Substitutions in a minibinder against a DUF982 protein

An isoleucine on a target helix lies amid the binding site, in a hydrophobic patch bordered by charged side chains and a short N-terminal strand. The target is a DUF982 domain-containing protein from the Rhizobium/Agrobacterium group, and the binder is an 89-residue miniprotein that meets it mainly through four strands. Every complex described here is a computed model, and every outcome is a prediction drawn from such models.

Target sequence: MQRLGVMDWHRSEDFAPLMLVMSGKEEHRLVTSLREIAEALIVAWPTDDGEEYMAAVKICLDAIYGNIPAKAARAALIRAAEEAGIPVITVVH

Starting binder sequence: HISKKELDELLKNKKKVEGKGESVDEYQVRVKIEVNGKTIVYFIEEPLDKNGKIKAYRVLYFEKDDPNSDLVALYLDTEEELAELLASN

A model of the two together, with the target as the first chain:
Amino acid sequence: MQRLGVMDWHRSEDFAPLMLVMSGKEEHRLVTSLREIAEALIVAWPTDDGEEYMAAVKICLDAIYGNIPAKAARAALIRAAEEAGIPVITVVH
Amino acid sequence: HISKKELDELLKNKKKVEGKGESVDEYQVRVKIEVNGKTIVYFIEEPLDKNGKIKAYRVLYFEKDDPNSDLVALYLDTEEELAELLASN
């Protein structure tokens, strides 16, 4: 059994924030980090069987283990949101 | 304590995801367990070896419903370790 340390969670690459418009909760979910990507996919996601969704979770896990950059998980989240019909608002400034 | 039968029931809706490139095939499933009136959601990944046998269990969940709690990522070698995890929370 292996557990990731706190520093692995806080290893950051800056990426532009996303806003997911989660219709079932009437809340917008701001995503600025790998932890928040994982939270959206694991806890808040409305489906569990989309091809892009399953790919995004796999990419997120690989990023958590440090095998790929966090920005790859961000890109995968956007594709999963498009698949699920979840509007994505990007903040560019 | 979770029996083998109970674990199989929790995992029955797992879906196979084919690997691409150097990625292996795996099963994926979300399992929701209620503990003390709160729901804990586990995401479980079962990577497969080249013979189609489960190599391991990669598990992701939040340890608490608290913004300051850790997101836990575990690599478990056996089904028994997975059963103990799901029973212990």

Candidate 1. Per the model, F43M probably enhances recognition of the target by a wide margin over the starting design. On the binder's second strand, Met43 rests against target Ile42 and Val57, just as Phe43 does. Nearby, binder Gln28 now reaches target Val57, and binder Arg30 gains a hydrogen bond to target Tyr53. A flexible chain may fit this patch better than a rigid ring and let its neighbours settle. F43M is carried forward.

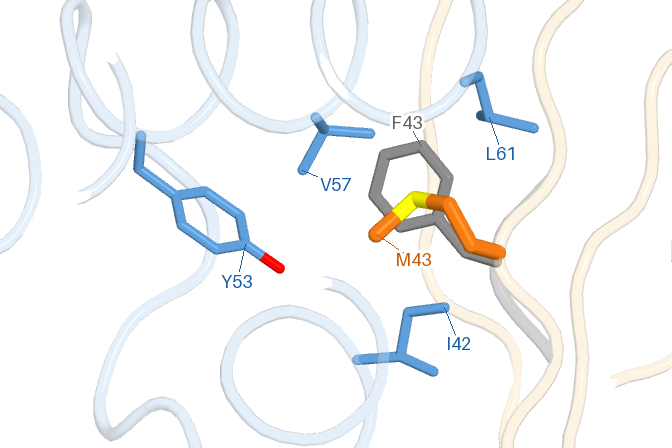
F43M with the old side chain in gray, the new one in orange, and target Ile42, Tyr53, Val57 and Leu61 in blue. The close-ups each come from a single predicted structure, whose polar contacts are dashed; only those that persist from model to model count as bonds in the text.

Candidate 2. Swapping in F62K is predicted to leave a far weaker binder than the best design so far. Phe62, on the binder's third strand, lies across target Arg35, Ala38, Glu39 and Val43. With lysine there, the binder cannot be placed reliably on the target. Lost aromatic packing could matter in this background, but there are no new contacts to test that idea against. The substitution is set aside.

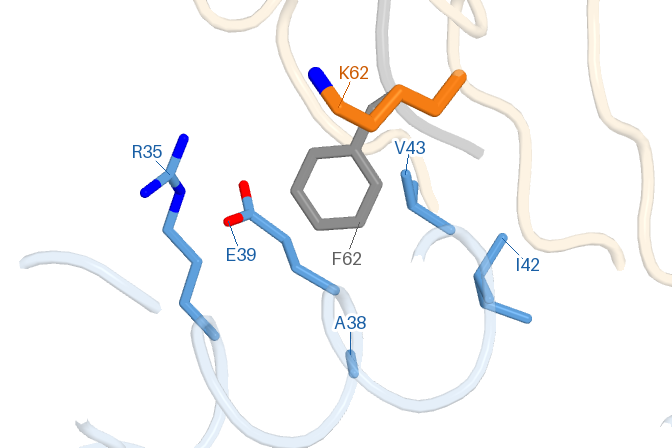
F62K beside target Arg35, Ala38, Glu39, Ile42 and Val43.

Candidate 3. With V17D, the binder is expected to bind much less tightly. Val17 sits in a binder loop against target Met54, and the aspartate variant yields no trustworthy bound arrangement. A plausible reason is the cost of stripping water from a carboxylate next to a nonpolar methionine. Val17 stays.

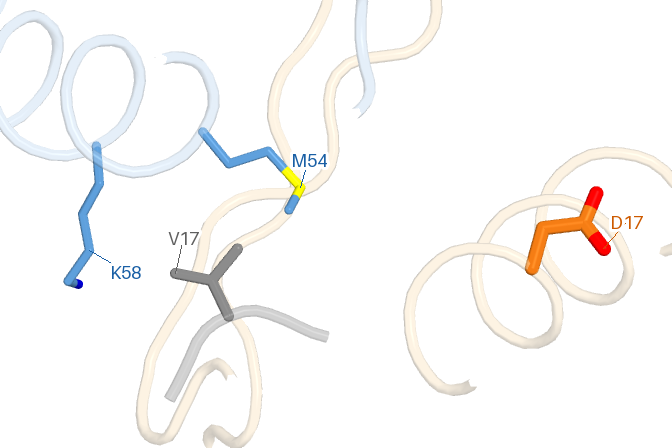
V17D laid onto the earlier design's pose, with target Met54 and Lys58.

Candidate 4. Variant S23G is predicted to be affinity-preserving. Binder Ser23, in a loop, only grazes target Lys58, and glycine makes no lasting contact. There appears to be little to lose here, and the best design so far is unchanged.

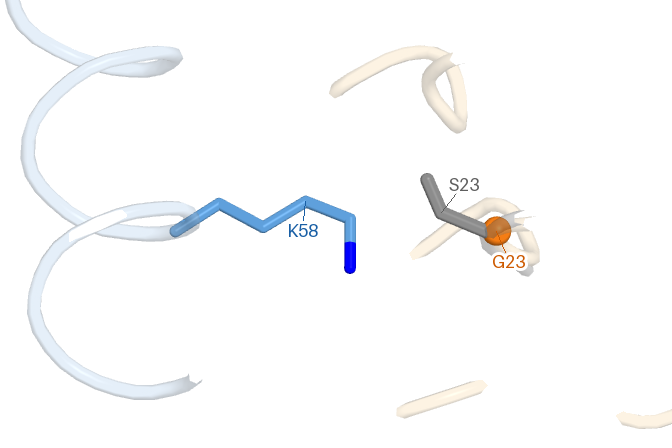
S23G near target Lys58.

Candidate 5. With P47Q, the modelled binder holds the target more firmly. Neither proline nor glutamine at this position on the binder's second strand keeps contact with the target, although binder Leu71 gains packing against target Arg35. The direct contacts do not explain the gain. Glutamine restores a backbone NH and may suit the strand better. P47Q is carried forward with F43M.

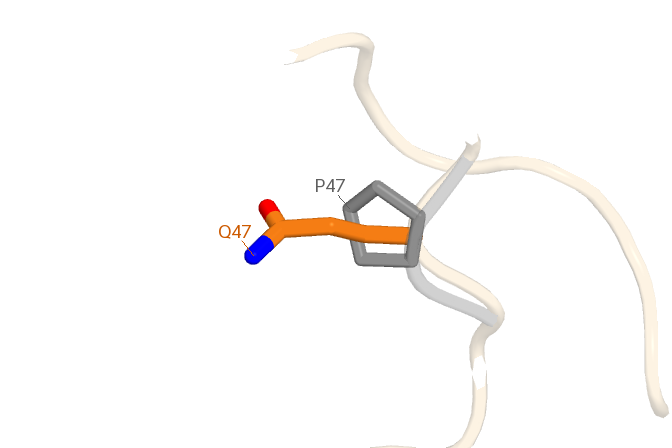
P47Q, with no target residue close enough to be drawn.

Candidate 6. Per the model, R30L probably impairs recognition of the target severely. From the binder's first strand, Arg30 hydrogen-bonds to target Tyr53 and to the backbone of target Ile42 and Thr47, while also leaning on Ile42. Leucine keeps only the packing, and binder Gln28 loses its hold on target Met54. New contacts, including a salt bridge from binder Lys15 to target Asp48, do not compensate. This site seems to need arginine's reach and hydrogen-bond donors, so Arg30 stays.

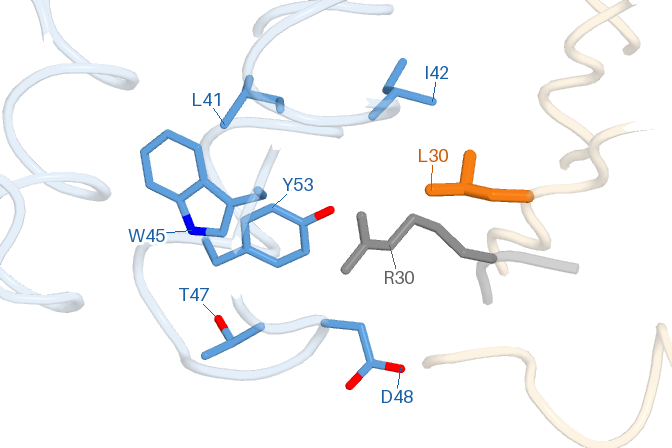
R30L among target Leu41, Ile42, Trp45, Thr47, Asp48 and Tyr53.

Candidate 7. Swapping in Y75F is predicted to leave an about equally good binder. Tyr75, on the binder's fourth strand, pairs backbone to backbone with target Gln2 and also contacts target Tyr65. Phenylalanine keeps the pairing but loses the Tyr65 contacts, which suggests that they and the hydroxyl are dispensable. The substitution is not kept.

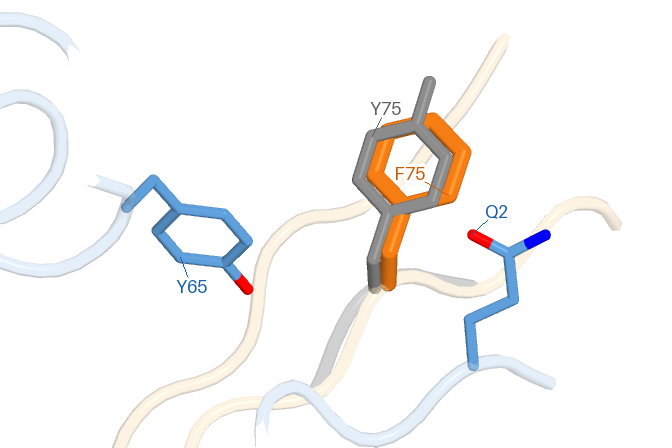
Y75F with target Gln2 and Tyr65.

Candidate 8. With P67R, the binder is expected to bind about as tightly. Binder loop residue 67 makes a backbone hydrogen bond to target Arg35 as either proline or arginine. The added charge finds no steady partner, and Pro67 stays.

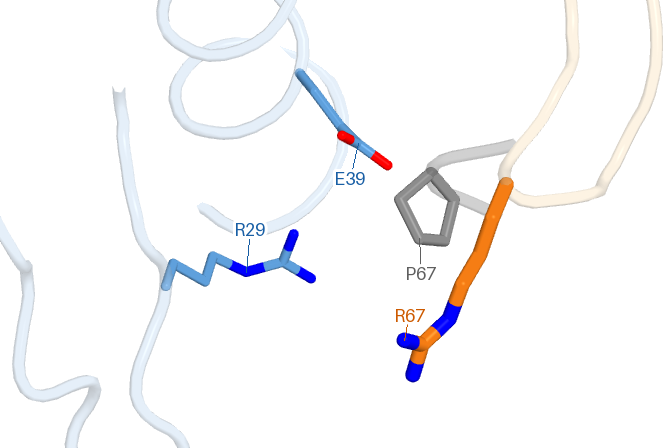
P67R near target Arg29 and Glu39.

Candidate 9. Variant E81I is computed to be affinity-preserving. Glu81, on the binder's second helix, hydrogen-bonds to the backbone of target Met1, whereas isoleucine lies against that residue. Trading a polar contact for a nonpolar one appears to come out even, and the substitution is not adopted.

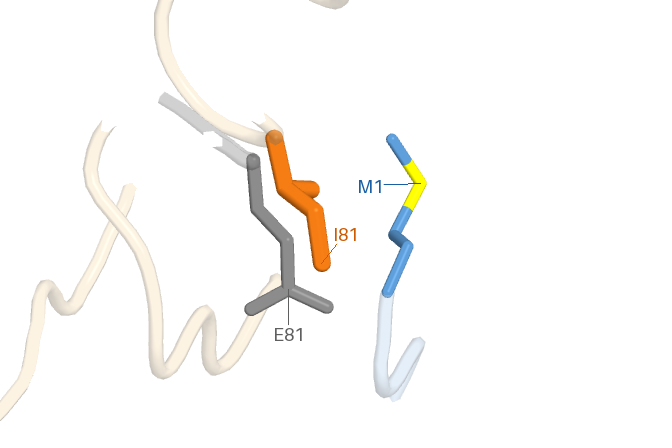
E81I beside target Met1.

Candidate 10. With V72N, the modelled binder holds the target about as firmly. On the binder's fourth strand, valine's packing against target Arg3 becomes a hydrogen bond from asparagine, while binder Glu63 loses its salt bridge to the same arginine. The gain and losses may offset one another. Val72 stays.

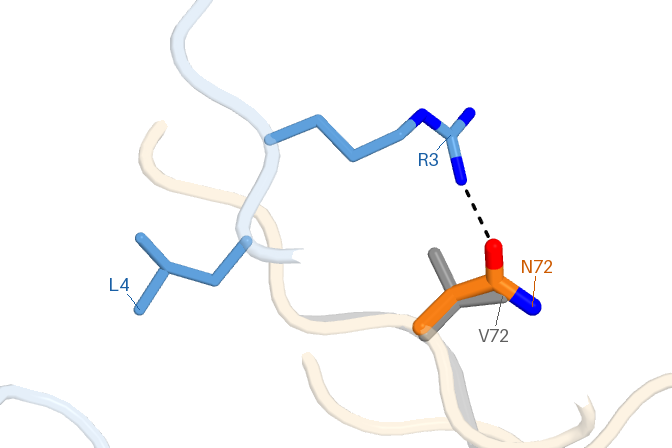
V72N with target Arg3 and Leu4.

Candidate 11. Per the model, R58L probably impairs recognition of the target. Binder Arg58, on the third strand, forms a salt bridge with target Asp62 and lies along target Leu61 and Tyr65, despite the nearby positive charge of target Lys58. Leucine retains only the Tyr65 contact, and binder Ala73 parts from target Leu4. Lost charge pairing or lost packing could be responsible, and this candidate alone cannot separate them. Arg58 stays.

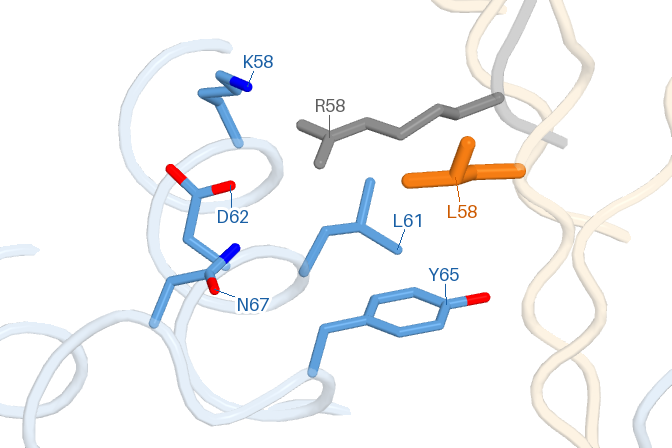
R58L among target Lys58, Leu61, Asp62, Tyr65 and Asn67.

Candidate 12. Swapping in R58N is predicted to leave a binder as good as the best design so far. Asparagine gives up the salt bridge to target Asp62 and the contact with target Tyr65, but still touches target Leu61 and avoids repulsion from target Lys58. The salt bridge thus seems optional, and leucine's deficit may instead reflect the lost Leu61 contact or a nonpolar group at a charged edge. R58N is not carried forward.

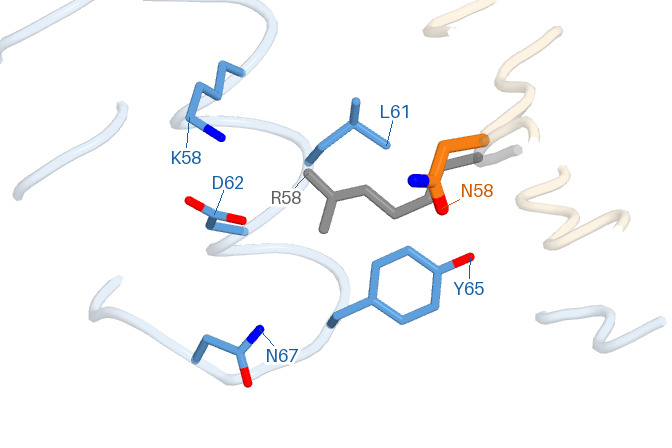
R58N among target Lys58, Leu61, Asp62, Tyr65 and Asn67.

Candidate 13. With P67W, the binder is expected to bind about as tightly. The backbone hydrogen bond from binder Pro67 to target Arg35 gives way to glancing contact with target Arg35 and Glu39. Like arginine, the large ring seems to be tolerated in this loop without finding a useful surface. Pro67 stays.

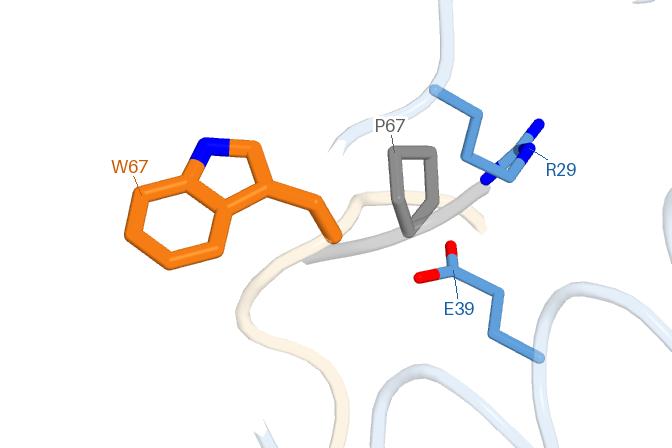
P67W near target Arg29 and Glu39.

Candidate 14. Variant L76F is predicted to be affinity-lowering. Leu76, on the binder's fourth strand, nestles against target Met1, but phenylalanine keeps no stable contact with the target. The flat, larger ring probably fits the target's N-terminus less well, and a new contact between binder Arg30 and target Trp45 does not make up for it. Leu76 stays.

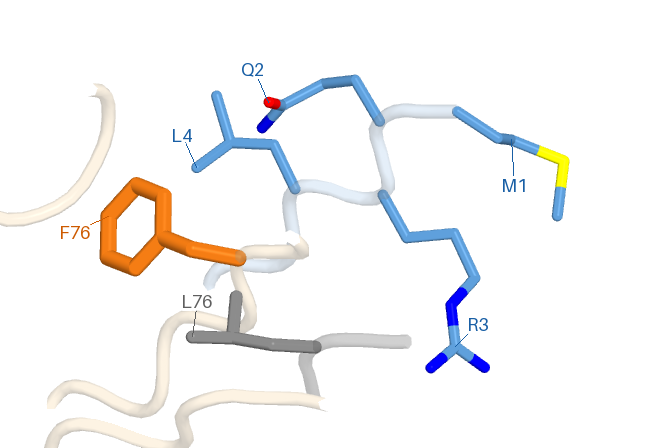
L76F with target Met1, Gln2, Arg3 and Leu4.

Candidate 15. With Q28W, the modelled binder holds the target less firmly. Gln28, on the binder's first strand, touches target Met54 and Val57 and hydrogen-bonds to the Met54 backbone. Tryptophan lies instead on target Val57, Lys58 and Leu61, while binder Glu26 and Glu45 lose their packing against the latter two. The bulky ring appears to crowd out its neighbours as well as leaving Met54. Gln28 stays.

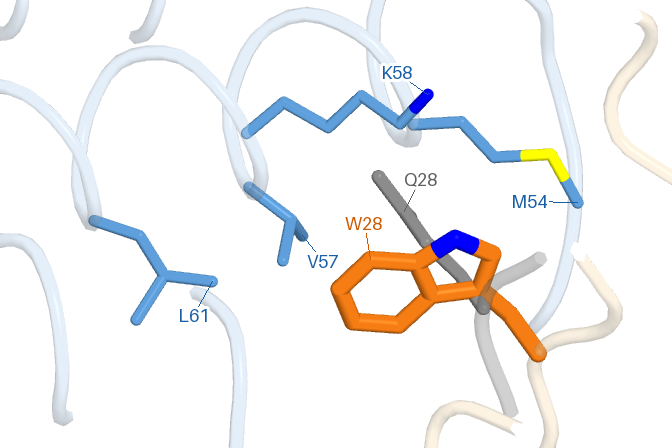
Q28W beside target Met54, Val57, Lys58 and Leu61.

Candidate 16. Per the model, M43Q probably leaves recognition of the target intact. Glutamine covers target Ile42 and Val57 as binder Met43 does. Binder Arg30 loses its bonds to the backbone of target Ile42 and Thr47, perhaps offset by gains such as a salt bridge from binder Lys15 to target Asp49. Taken with F43M, this suggests that a slim, flexible shape matters more here than hydrophobicity. Met43 stays.

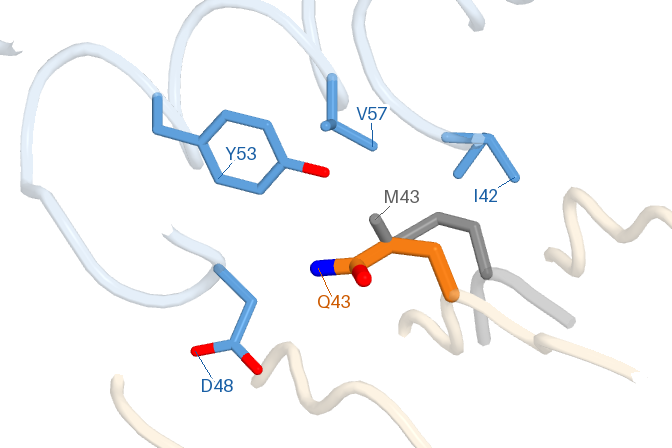
M43Q among target Ile42, Asp48, Tyr53 and Val57.

Candidate 17. Swapping in S23D is predicted to leave an about equally good binder. Binder Ser23 brushes target Lys58, yet aspartate forms no salt bridge with it, nor any other steady contact. As with glycine, the loop position seems to contribute little, and the substitution is not kept.

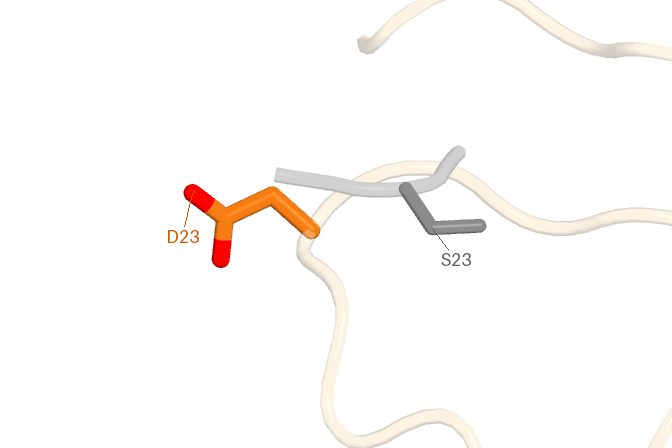
S23D with the old binder laid onto the new pose and no target residue close enough to be drawn.

Candidate 18. With F62K, now made alongside F43M+P47Q, the binder is expected to bind more tightly. Binder Lys62 gives up the ring's packing against target Arg35 and Ala38, keeps contact with target Glu39 and Val43, and adds a salt bridge to Glu39. Binder Val41 also meets target Val43. These gains may outweigh the like charge of target Arg35 and a lost salt bridge from binder Glu63 to target Arg3. Only P47Q separates this sequence from candidate 2, so the lysine's effect appears to depend on it, though the contacts do not show why. F62K is carried forward.

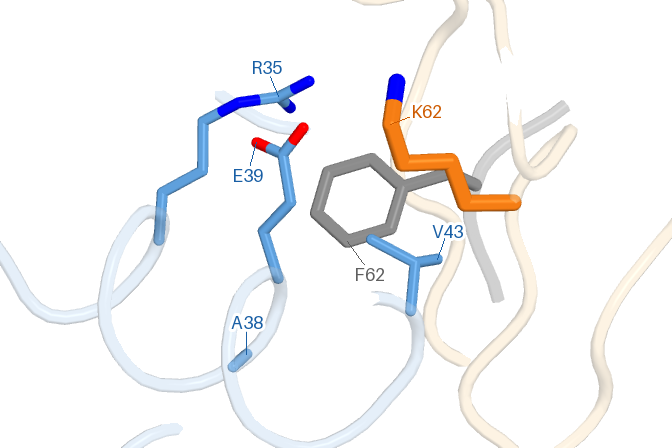
F62K beside target Arg35, Ala38, Glu39 and Val43.

Candidate 19. Variant Q28L is computed to be affinity-preserving. Leucine loses the hydrogen bond that binder Gln28 makes to the target Met54 backbone, but still fits against target Met54 and Val57. Set beside Q28W, this suggests that size and packing count for more here than the bond. Gln28 stays.

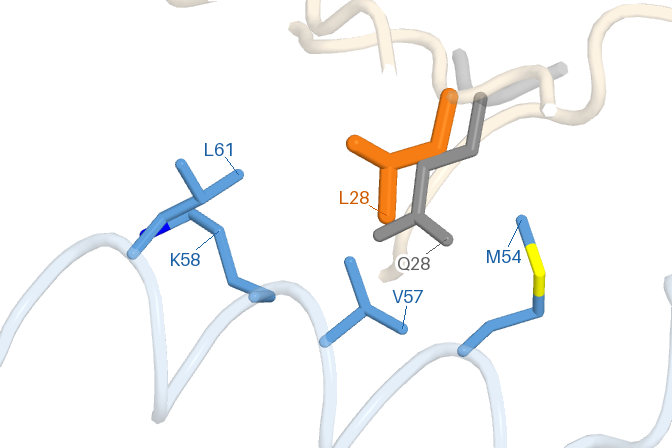
Q28L beside target Met54, Val57, Lys58 and Leu61.

The best design overall is candidate 18, F43M+P47Q+F62K. It is predicted to bind far better than the start, and its interface is modelled with confidence.

Final binder sequence: HISKKELDELLKNKKKVEGKGESVDEYQVRVKIEVNGKTIVYMIEEQLDKNGKIKAYRVLYKEKDDPNSDLVALYLDTEEELAELLASN

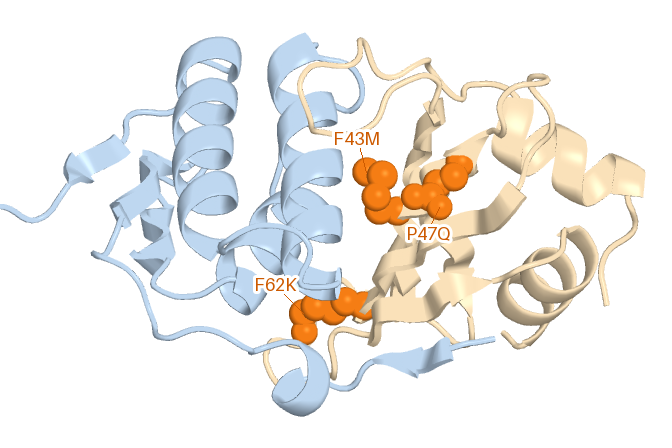
The whole final complex, with the target in pale blue, the binder in pale orange and the side chains that differ from the start as orange spheres.

Against the target's hydrophobic patch of Ile42, Met54, Val57 and Leu61, the predictions favor side chains of moderate size: methionine or glutamine at binder position 43, glutamine or leucine at 28, and valine at 17. Binder Leu60 also covers this patch but is untested. At the patch's edge they strongly favor binder Arg30, which donates hydrogen bonds to the target's backbone and Tyr53. The binder's fourth strand pairs with the target's N-terminal strand, with binder Leu76 against target Met1.

On the charged rim, the predictions favor a polar residue at binder position 58 that still reaches target Leu61. They prefer glutamine to proline at binder position 47, and lysine at 62, facing target Glu39, only with that glutamine in place. Binder positions 23, 67, 72, 75 and 81 tolerate the substitutions tried. The choices they disfavor in the binder are aromatic rings at 28, 43 and 76, aspartate at 17, and leucine in place of the arginine at 30 or 58.